Client: The target is a MerR family transcriptional regulator from a Bacteroidales bacterium, possibly just one domain of it, and the binder is a nanobody.

Target sequence: MEDSNRLYYSIGEVAKELEVSLPTLRFWETEFSQIKPHKNKRGVRFYTKKDIELLKQIHYLTKTCGYTIEGTKNYLNTKLVSDNKDENNTVNVELVRSLNEIKDFLLELKENL

Starting nanobody: QVQLQESGGGLVQPGGSLRLSCTASESLAGIYEMGWYRQISGKERELVARIILSKDTTDYSDSVKGRFTITRDNTKNTVYLQMNSLKRGDTAVYYCNAMIQRGGDFEYIWGQGTQVTVSS

Computed backbone of the complex, before any changes:
């Protein structure tokens, strides 16, 4: 059962769910600039739900469909252009990301007081 | 199987310099990324510098930016870490690593580590 209410996931949790190694996720972060993991104040890297959806697409395209890395980049760039008109889904993803960033910022301010 | 050998560690005064070397047992052409990590006593291993060999691009931690430089020599299968303006906080065991592909997945290979001590 997927936890759809969760705002962010650690890199280890994503590696476990996708059944890939941590260096494989590092490789995808390097190759796909759309994936922008954040750090909390403890230095732990985390992914948003949008990042996880992108990682799942990359996993499927490379492992199941046989796309090269460049083919996957081209596919994602084409899909991102066509998806720019889905404003409701875009707003929901950006709201979740913004709430996480505000939460991390407020926690940092609290500890500096 | 790829093996990594570090060298160049030692004792140096604050403000001094050291150059670390990491030689791979195989050609660098088959390696996606090489890098340097360090383990300061009592802490977890942290990134220092890395180079993506196919793209010749580099990445540095904020704490070493402007002081450390990672370079490579394909003819010697070697990656270097030039460490300048060393500080006491740079004291650590420095590990070379390489990211290689095995099947449909990637893995890290680690060297044995070399000690760098910055002390007066």
């Amino acid at each position: 059962m997927e936890d759809s209410n969760r705002l962010y996931y650690s890199i280890g949790e994503v590696a476990k769910e996708l059944e890939v190694s941590l260096p494989t996720l590092r490789f995808w972060e390097t190759e796909f600039s759309q994936i922008k993991p954040h750090k909390n104040k403890r230095g732990v890297r985390f992914y948003t739900k949008k990042d996880i959806e992108l990682l799942k697409q990359i996993h499927y395209l490379t492992k199941t469909c046989g796309y090269t890395i460049e083919g996957t980049k081209n596919y994602l760039n084409t899909k991102l252009v066509s998806d720019n008109k889905d404003e409701n889904n875009t707003v929901n993803v950006e709201l979740v990301r913004s709430l996480n960033e505000i939460k991390d910022f407020l926690l940092e301010l609290k500890e500096n007081l | 199987q790829v093996q990594l050998q570090e060298s160049g560690g030692g004792l140096v005064q604050p403000g001094g310099s050291l150059r670390l070397s990491c030689t791979a047992s195989e050609s660098l052409a088959g390696i996606y990324e090489m890098g340097w990590y360090r383990q300061i006593s009592g802490k977890e291993r942290e990134l220092v510098a890395r180079i993506i060999l196919s793209k010749d691009t580099t990445d540095y931690s904020d704490s070493v930016k402007g002081r450390f430089t990672i370079t490579r020599d394909n003819t010697k299968n070697t990656v270097y870490l030039q460490m300048n303006s060393l500080k006491r906080g740079d004291t650590a065991v420095y590990y070379c690593n390489a990211m290689i592909q095995r099947g449909g997945d990637f893995e890290y290979i680690w060297g044995q580590g070399t000690q760098v001590t910055v002390s007066s």

What is the site like?

Consultant: It centers on a largely helical stretch of the target, from Ser21 to Glu31, with Lys63 nearby. Pro23 and Phe27 offer nonpolar surface among polar and charged neighbors such as Thr24 and Arg26. Numbering is sequential along each chain, rather than following an antibody scheme. All structures and outcomes here are computed, not measured, with each predicted complex scored at its interface.

Client: Each trial is compared with the baseline, the best design so far. How does Tyr32→Thr in the binder's CDR1 fare?

Consultant: Tyr32 rests against target Phe27, Thr30 and Glu31, and hydrogen-bonds to Glu31. The calculation strongly disfavors the substitution, and no reliable pose emerges. Threonine keeps a hydroxyl but probably lacks the reach and broad face of the ring.

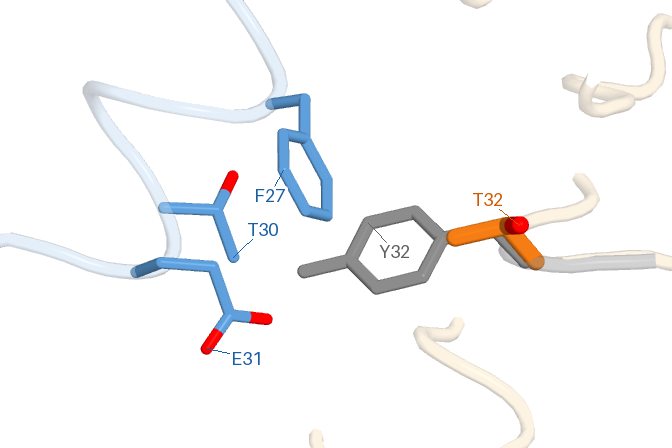
Binder Tyr32→Thr near target Phe27, Thr30 and Glu31, with the old side chain gray, the new one orange and target residues blue. Here and below, any dashes link polar atoms that lie close in one sampled model; the discussion ignores those that don't recur across predictions.

Client: What about Arg50→Lys in CDR2 together with Asp105→Phe in CDR3?

Consultant: Arg50 lies against target Arg26 despite their shared charge, and Asp105 hydrogen-bonds to target Ser21 and Thr24. The pair is far inferior by the score, with no dependable placement. Phenylalanine cannot make those side-chain hydrogen bonds, but either change could be responsible.

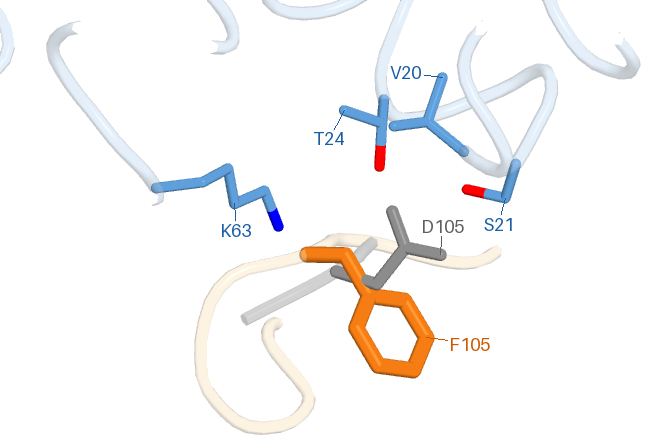
Binder Asp105→Phe beside target Ser21, Thr24 and Lys63.

Client: And Met99→Leu in CDR3?

Consultant: Met99 contacts target Pro23 and Arg26. Leucine is heavily disfavored by the calculation, which leaves the complex uncertain. Both are hydrophobic, so shape may matter: methionine's flexible, unbranched chain could fit where a branched one cannot.

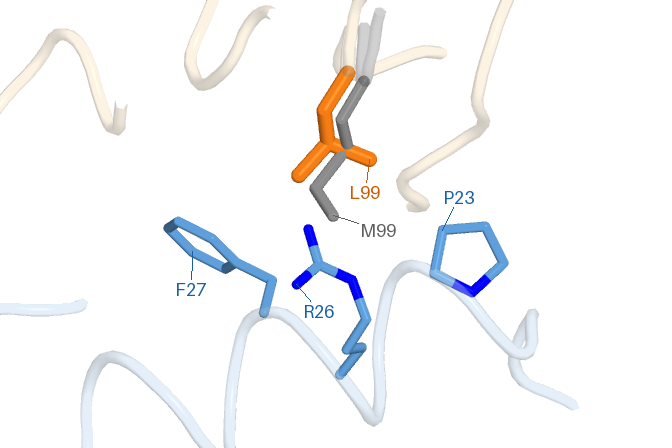
Binder Met99→Leu with target Pro23, Arg26 and Phe27.

Client: What happens with Tyr108→Asp, also in CDR3?

Consultant: Tyr108 sits against target Pro23. The calculation favors this substitution, and it enters the baseline. Asp108 keeps the proline contact and adds a salt bridge to target Arg26, while binder Met99 gains contact with target Phe27. Pairing with the arginine's positive charge is the likely benefit.

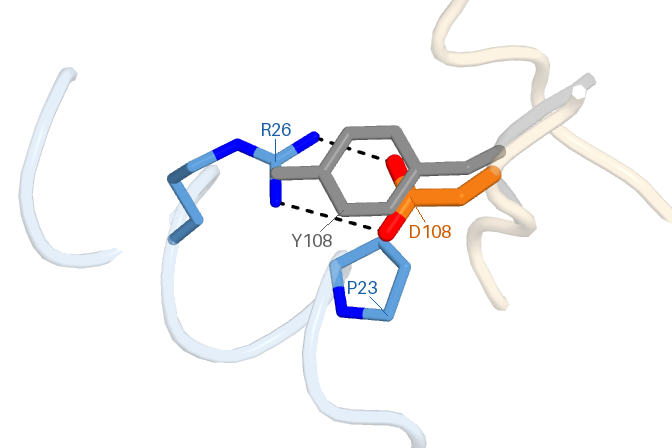
Binder Tyr108→Asp next to target Pro23 and Arg26.

Client: How about Asp105→Ala?

Consultant: In this baseline, Asp105 hydrogen-bonds to target Ser21, including its backbone, and to Thr24. Alanine is inferior by the score. It only grazes Thr24, so losing the carboxylate's hydrogen bonds probably explains the drop.

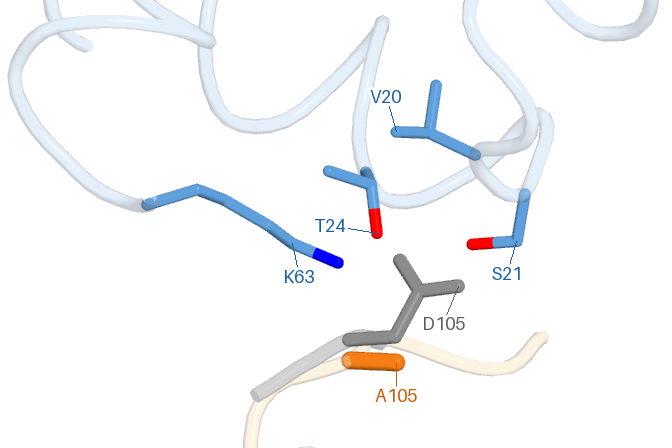
Binder Asp105→Ala near target Ser21, Thr24 and Lys63.

Client: Suppose Arg50→Lys is combined with Asp108→Glu.

Consultant: Arg50 now hydrogen-bonds to target Thr30, while Asp108 touches target Pro23 and pairs with Arg26. This combination is strongly disfavored by the calculation and yields no trustworthy pose. Both charges are preserved, which points to length or hydrogen-bond geometry. Lys50 appears in both disfavored pairs so far, but its own effect is not isolated.

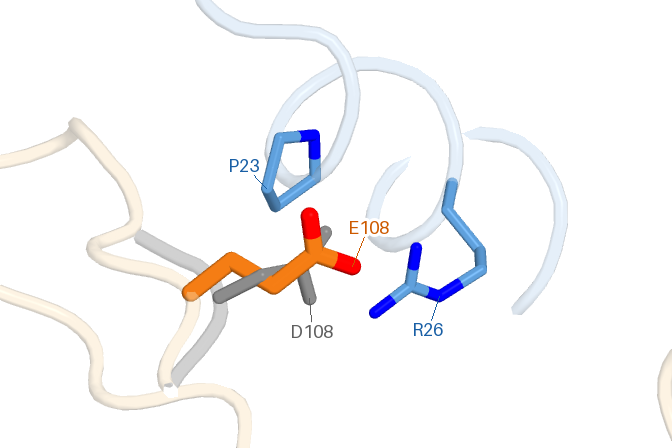
Binder Asp108→Glu beside target Pro23 and Arg26.

Client: What does Tyr32→Trp do?

Consultant: The baseline's Tyr32 leans on target Phe27 and hydrogen-bonds to Glu31. By the score, tryptophan is inferior. It touches both residues but loses the hydrogen bond, suggesting that a ring alone does less here than a ring with a well-placed hydroxyl.

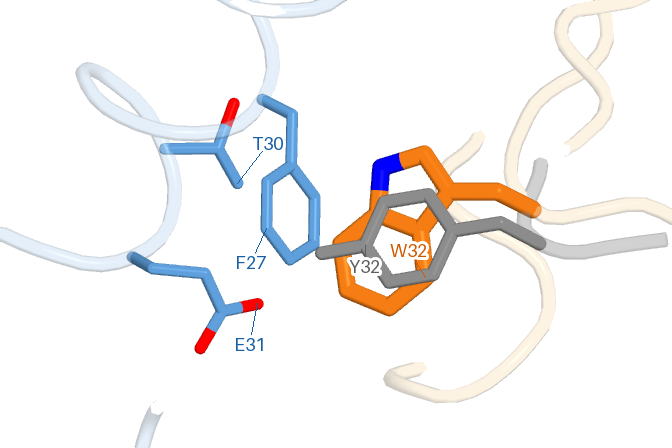
Binder Tyr32→Trp with target Phe27, Thr30 and Glu31.

Client: And Tyr32→Lys with Glu33→Asp, both in CDR1?

Consultant: Tyr32 has those same contacts, and Glu33 only brushes target Arg26. The variant is far inferior by the score, and its position on the target is unresolved. Lysine could in principle pair with target Glu31, but it gives up the ring against Phe27. That may be the cost, though the shortened acid could contribute.

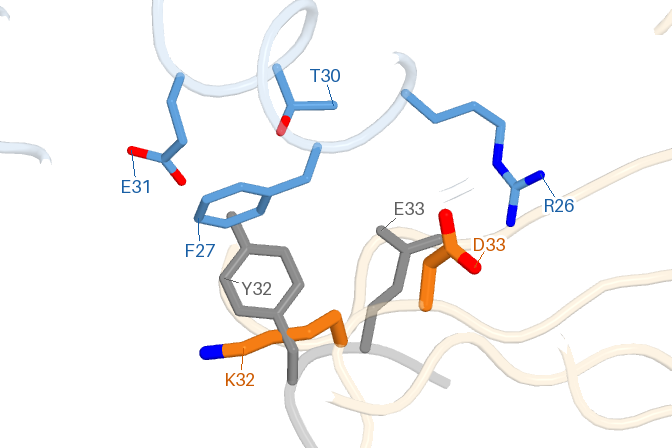
Binder Tyr32→Lys and Glu33→Asp near target Arg26, Phe27, Thr30 and Glu31.

Client: Where does Asp108→His land?

Consultant: Asp108 contacts target Pro23 and forms the salt bridge with Arg26. The calculation strongly disfavors histidine and finds no convincing pose. Losing the negative charge plausibly hurts, but cannot be the whole explanation, since the starting design has a defined pose with uncharged tyrosine here.

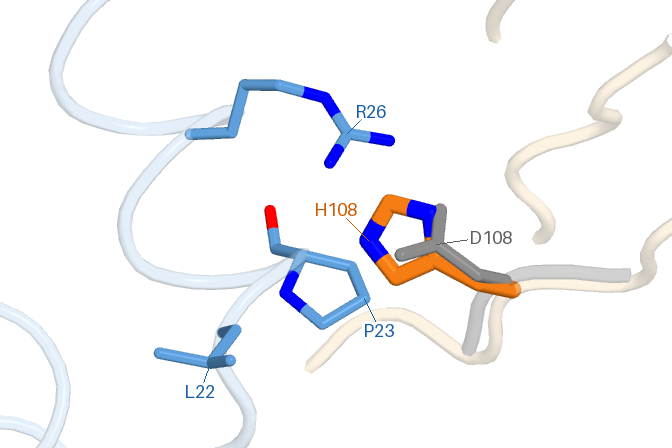
Binder Asp108→His beside target Leu22, Pro23 and Arg26.

Client: What if Tyr32→Trp comes with Gly104→Ser in CDR3?

Consultant: Tyr32 meets target Phe27 and Glu31, and the backbone of Gly104 hydrogen-bonds to target Lys63. Together the substitutions are disfavored by the calculation. Trp32 keeps only the Phe27 contact, and Ser104 makes slight contact with target Thr24 and Lys63. Binder Asp105 gains a salt bridge to Lys63 but loses a hydrogen bond to target Ser21, and binder Ile52 leaves target Thr30. Tryptophan is already inferior alone, so serine's share is unclear.

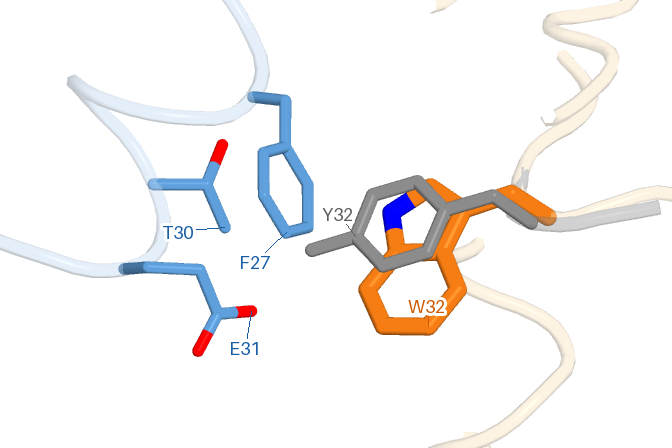
Binder Tyr32→Trp, from the paired substitution, with target Phe27, Thr30 and Glu31.

Client: How does Asp105→Tyr compare?

Consultant: Asp105 supplies hydrogen bonds to target Ser21 and Thr24. Tyrosine proves far inferior by the score, without a credible pose. Alanine loses the carboxylate at a smaller cost, so the bulky ring probably adds a problem of fit.

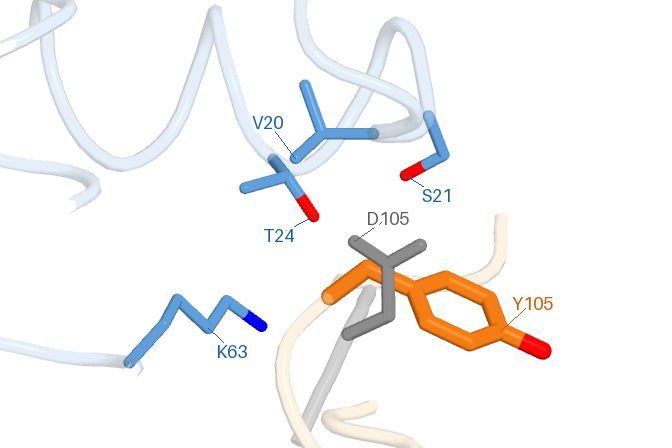
Binder Asp105→Tyr near target Ser21, Thr24 and Lys63.

Client: And Gly104→Glu?

Consultant: Gly104 bonds to target Lys63 through its backbone. The score is essentially unchanged, and the baseline keeps glycine. Glu104 retains that hydrogen bond and lies against Lys63, but forms no salt bridge. There seems to be room for a side chain, with no evident gain from this one.

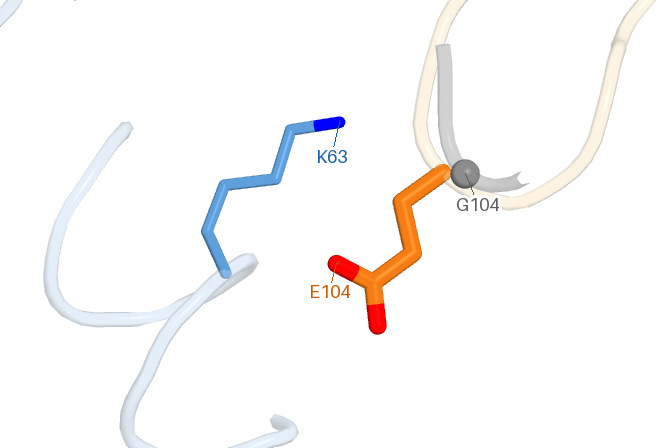
Binder Gly104→Glu next to target Lys63.

Client: What about Gln101→Arg with Phe106→Gly, both in CDR3?

Consultant: Gln101 has no consistent target contact. Phe106 covers target Pro23, Thr24 and Phe27, and its backbone hydrogen-bonds to Ser21 and Thr24. The pair is superior by the score, and both join the baseline. Arg101 lies against target Phe27 and Ile69 and forms a salt bridge with Glu70, while Gly106 keeps just the backbone bond to Thr24.

The nanobody also shifts. Its Asp59 pairs with target Lys39, its Lys55 trades a salt bridge with target Glu31 for contact with Thr30, and its Arg50 and Ile52 leave Thr30, with Arg50 approaching the like charge of target Arg45. Removing the ring may permit a pose that suits the long arginine, but this trial cannot divide the credit.

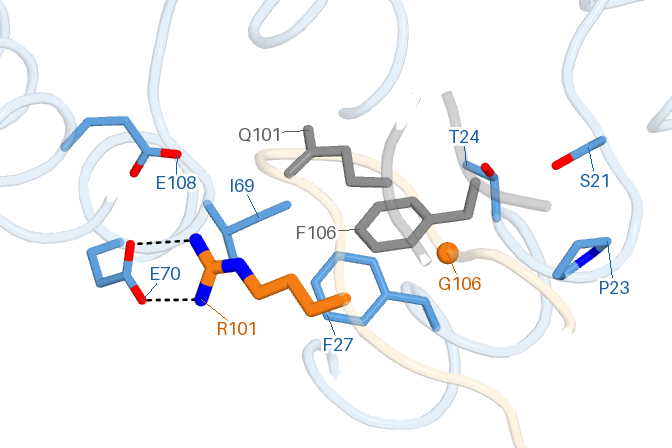
Binder Gln101→Arg and Phe106→Gly with target Pro23, Thr24, Phe27, Ile69 and Glu70.

Client: How does Glu33→Asp do by itself?

Consultant: Glu33 now rests on target Arg26 and forms a salt bridge with it. The calculation disfavors the shorter acid. Asp33 keeps the bridge but loses the packing. Binder Tyr37 and Arg50 gain contacts with Arg26, and Arg50 with target Thr30, while binder Arg101 and Asp105 lose packing on target Ile69 and Thr24, respectively. Glutamate's extra carbon may let the charges pair without disturbing CDR3.

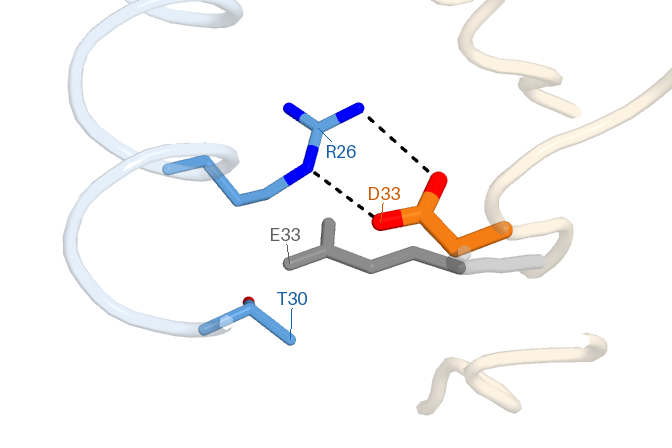
Binder Glu33→Asp near target Arg26 and Thr30.

Client: And Arg101→Tyr?

Consultant: Arg101 spans target Phe27, Ile69 and Glu70. This substitution is inferior by the score. Tyr101 keeps Phe27 and hydrogen-bonds to target Trp28, but gives up the other two. The pose moves, restoring binder Lys55's bridge to target Glu31 and breaking binder Asp59's to target Lys39. Arginine's reach and charge probably help sustain the baseline's arrangement.

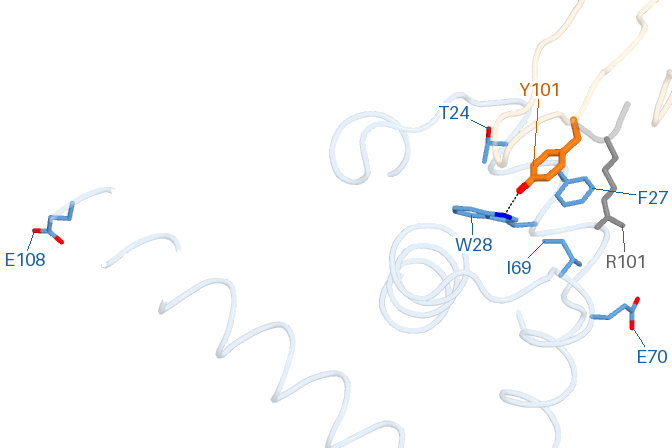
Binder Arg101→Tyr with target Phe27, Trp28, Ile69 and Glu70.

Client: What is the result of Gly106→Arg?

Consultant: Gly106 makes only its backbone hydrogen bond to target Thr24. Arginine is sharply disfavored by the calculation, and no pose can be trusted. A long side chain may crowd the target helix, and its charge could be unwelcome near target Arg26.

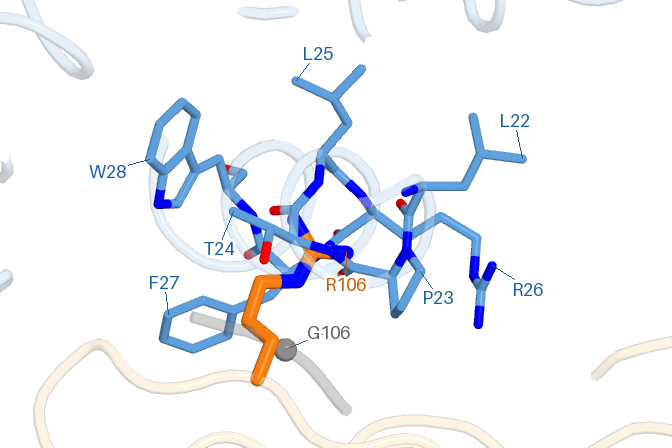
Binder Gly106→Arg beside target Pro23, Thr24, Arg26 and Phe27.

Client: And Gly106→Phe, the starting residue?

Consultant: That replaces the same glycine, bonded to target Thr24, while binder Arg101 stays. The result is far inferior by the score. Phe106 recovers its original contacts and the nanobody shifts, regaining earlier interactions with target Thr30 and Glu31 but losing the bridge to Lys39. So glycine matters when Arg101 is present. The ring and the arginine may compete for target Phe27; the added contacts alone would not suggest this outcome.

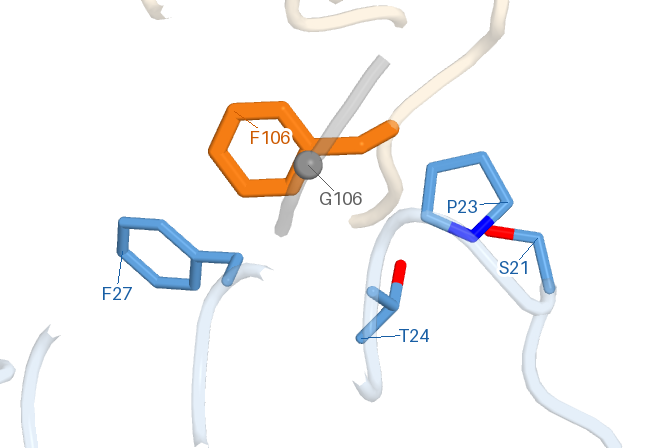
Binder Gly106→Phe with target Ser21, Pro23, Thr24 and Phe27.

Client: How does Gly104→Ile fare?

Consultant: In the current pose, the backbone of Gly104 hydrogen-bonds to target Trp28. Isoleucine is favored by the calculation and is carried into the baseline. It keeps that bond and nestles against target Thr62, Lys63 and Ile69, probably burying nonpolar surface that glycine leaves uncovered. Serine and glutamate belong to trials on the earlier pose, so they are not direct comparisons.

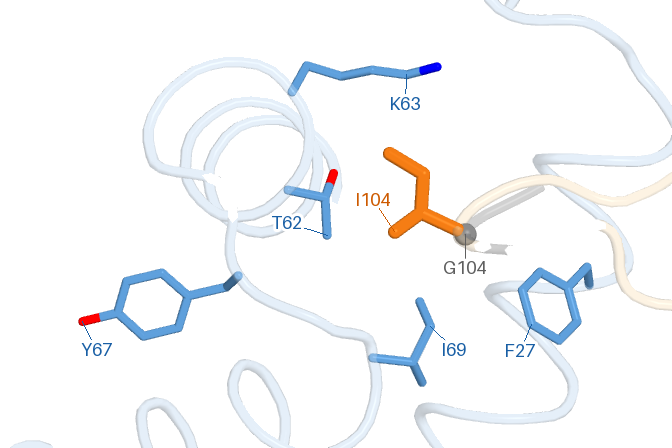
Binder Gly104→Ile among target Phe27, Thr62, Lys63, Tyr67 and Ile69.

Client: What about Met99→Glu?

Consultant: Met99 lies against target Arg26 and Phe27. The calculation strongly disfavors glutamate. Glu99 touches target Pro23 and forms a salt bridge with Arg26, but leaves Phe27, and binder Tyr32 loses its contacts with target Phe27, Thr30 and Glu31. New hydrogen bonds from binder Arg101 and Gly106 evidently do not compensate. With leucine also disfavored, the position seems to need both methionine's shape and its nonpolar character.

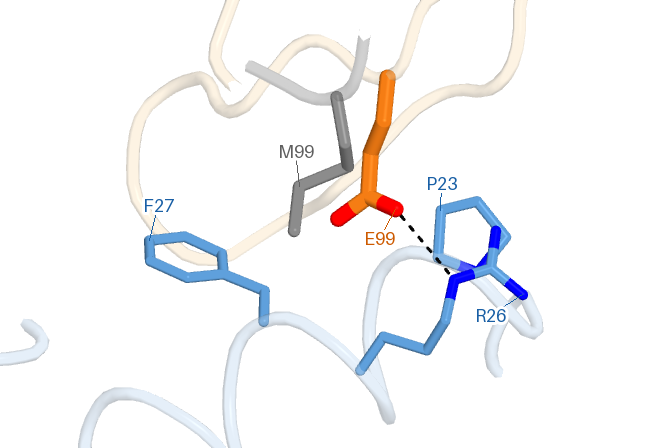
Binder Met99→Glu with target Pro23, Arg26 and Phe27.

Client: Which design is best overall?

Consultant: The one carrying Gln101→Arg, Gly104→Ile, Phe106→Gly and Tyr108→Asp, all in CDR3. It is far superior to the start by the score, and its predicted interface is confident, though whether it really binds is unknown.

Final nanobody: QVQLQESGGGLVQPGGSLRLSCTASESLAGIYEMGWYRQISGKERELVARIILSKDTTDYSDSVKGRFTITRDNTKNTVYLQMNSLKRGDTAVYYCNAMIRRGIDGEDIWGQGTQVTVSS

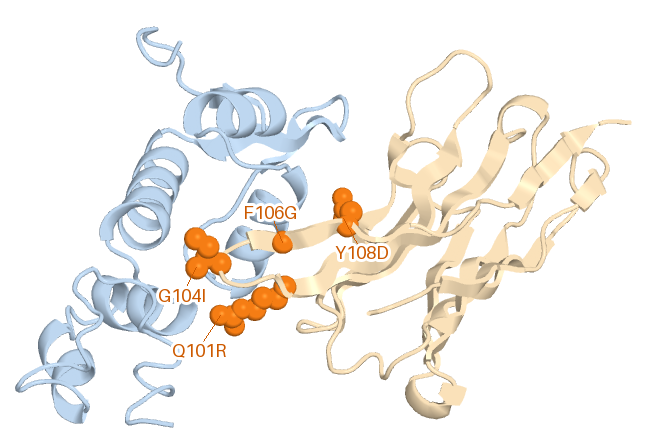
The whole final complex, with the target pale blue, the binder pale orange and side chains that differ from the start as orange spheres.

Client: So what does this target want from a binder?

Consultant: The predictions favor acids around target Arg26, specifically glutamate at binder position 33 and aspartate at 108. They favor covering target Phe27 with binder Tyr32, Met99 and Arg101, with the tyrosine also hydrogen-bonding to target Glu31. Arg101's bridge to target Glu70 is absent from the final model, so its packing appears the more persistent feature.

At binder position 104, hydrophobic isoleucine suits target Thr62, Lys63 and Ile69. Binder Asp105 serves target Thr24 and Lys63, and glycine at 106 bonds to Thr24 while apparently leaving room for a pose in which binder Asp59 reaches target Lys39.

The predictions argue against bulk at binder positions 105 and 106 in this design, shortening Glu33, or replacing Tyr32, Met99 or Asp108 with the alternatives tried. An added salt bridge or aromatic contact is not favored when it appears to displace the interactions around it.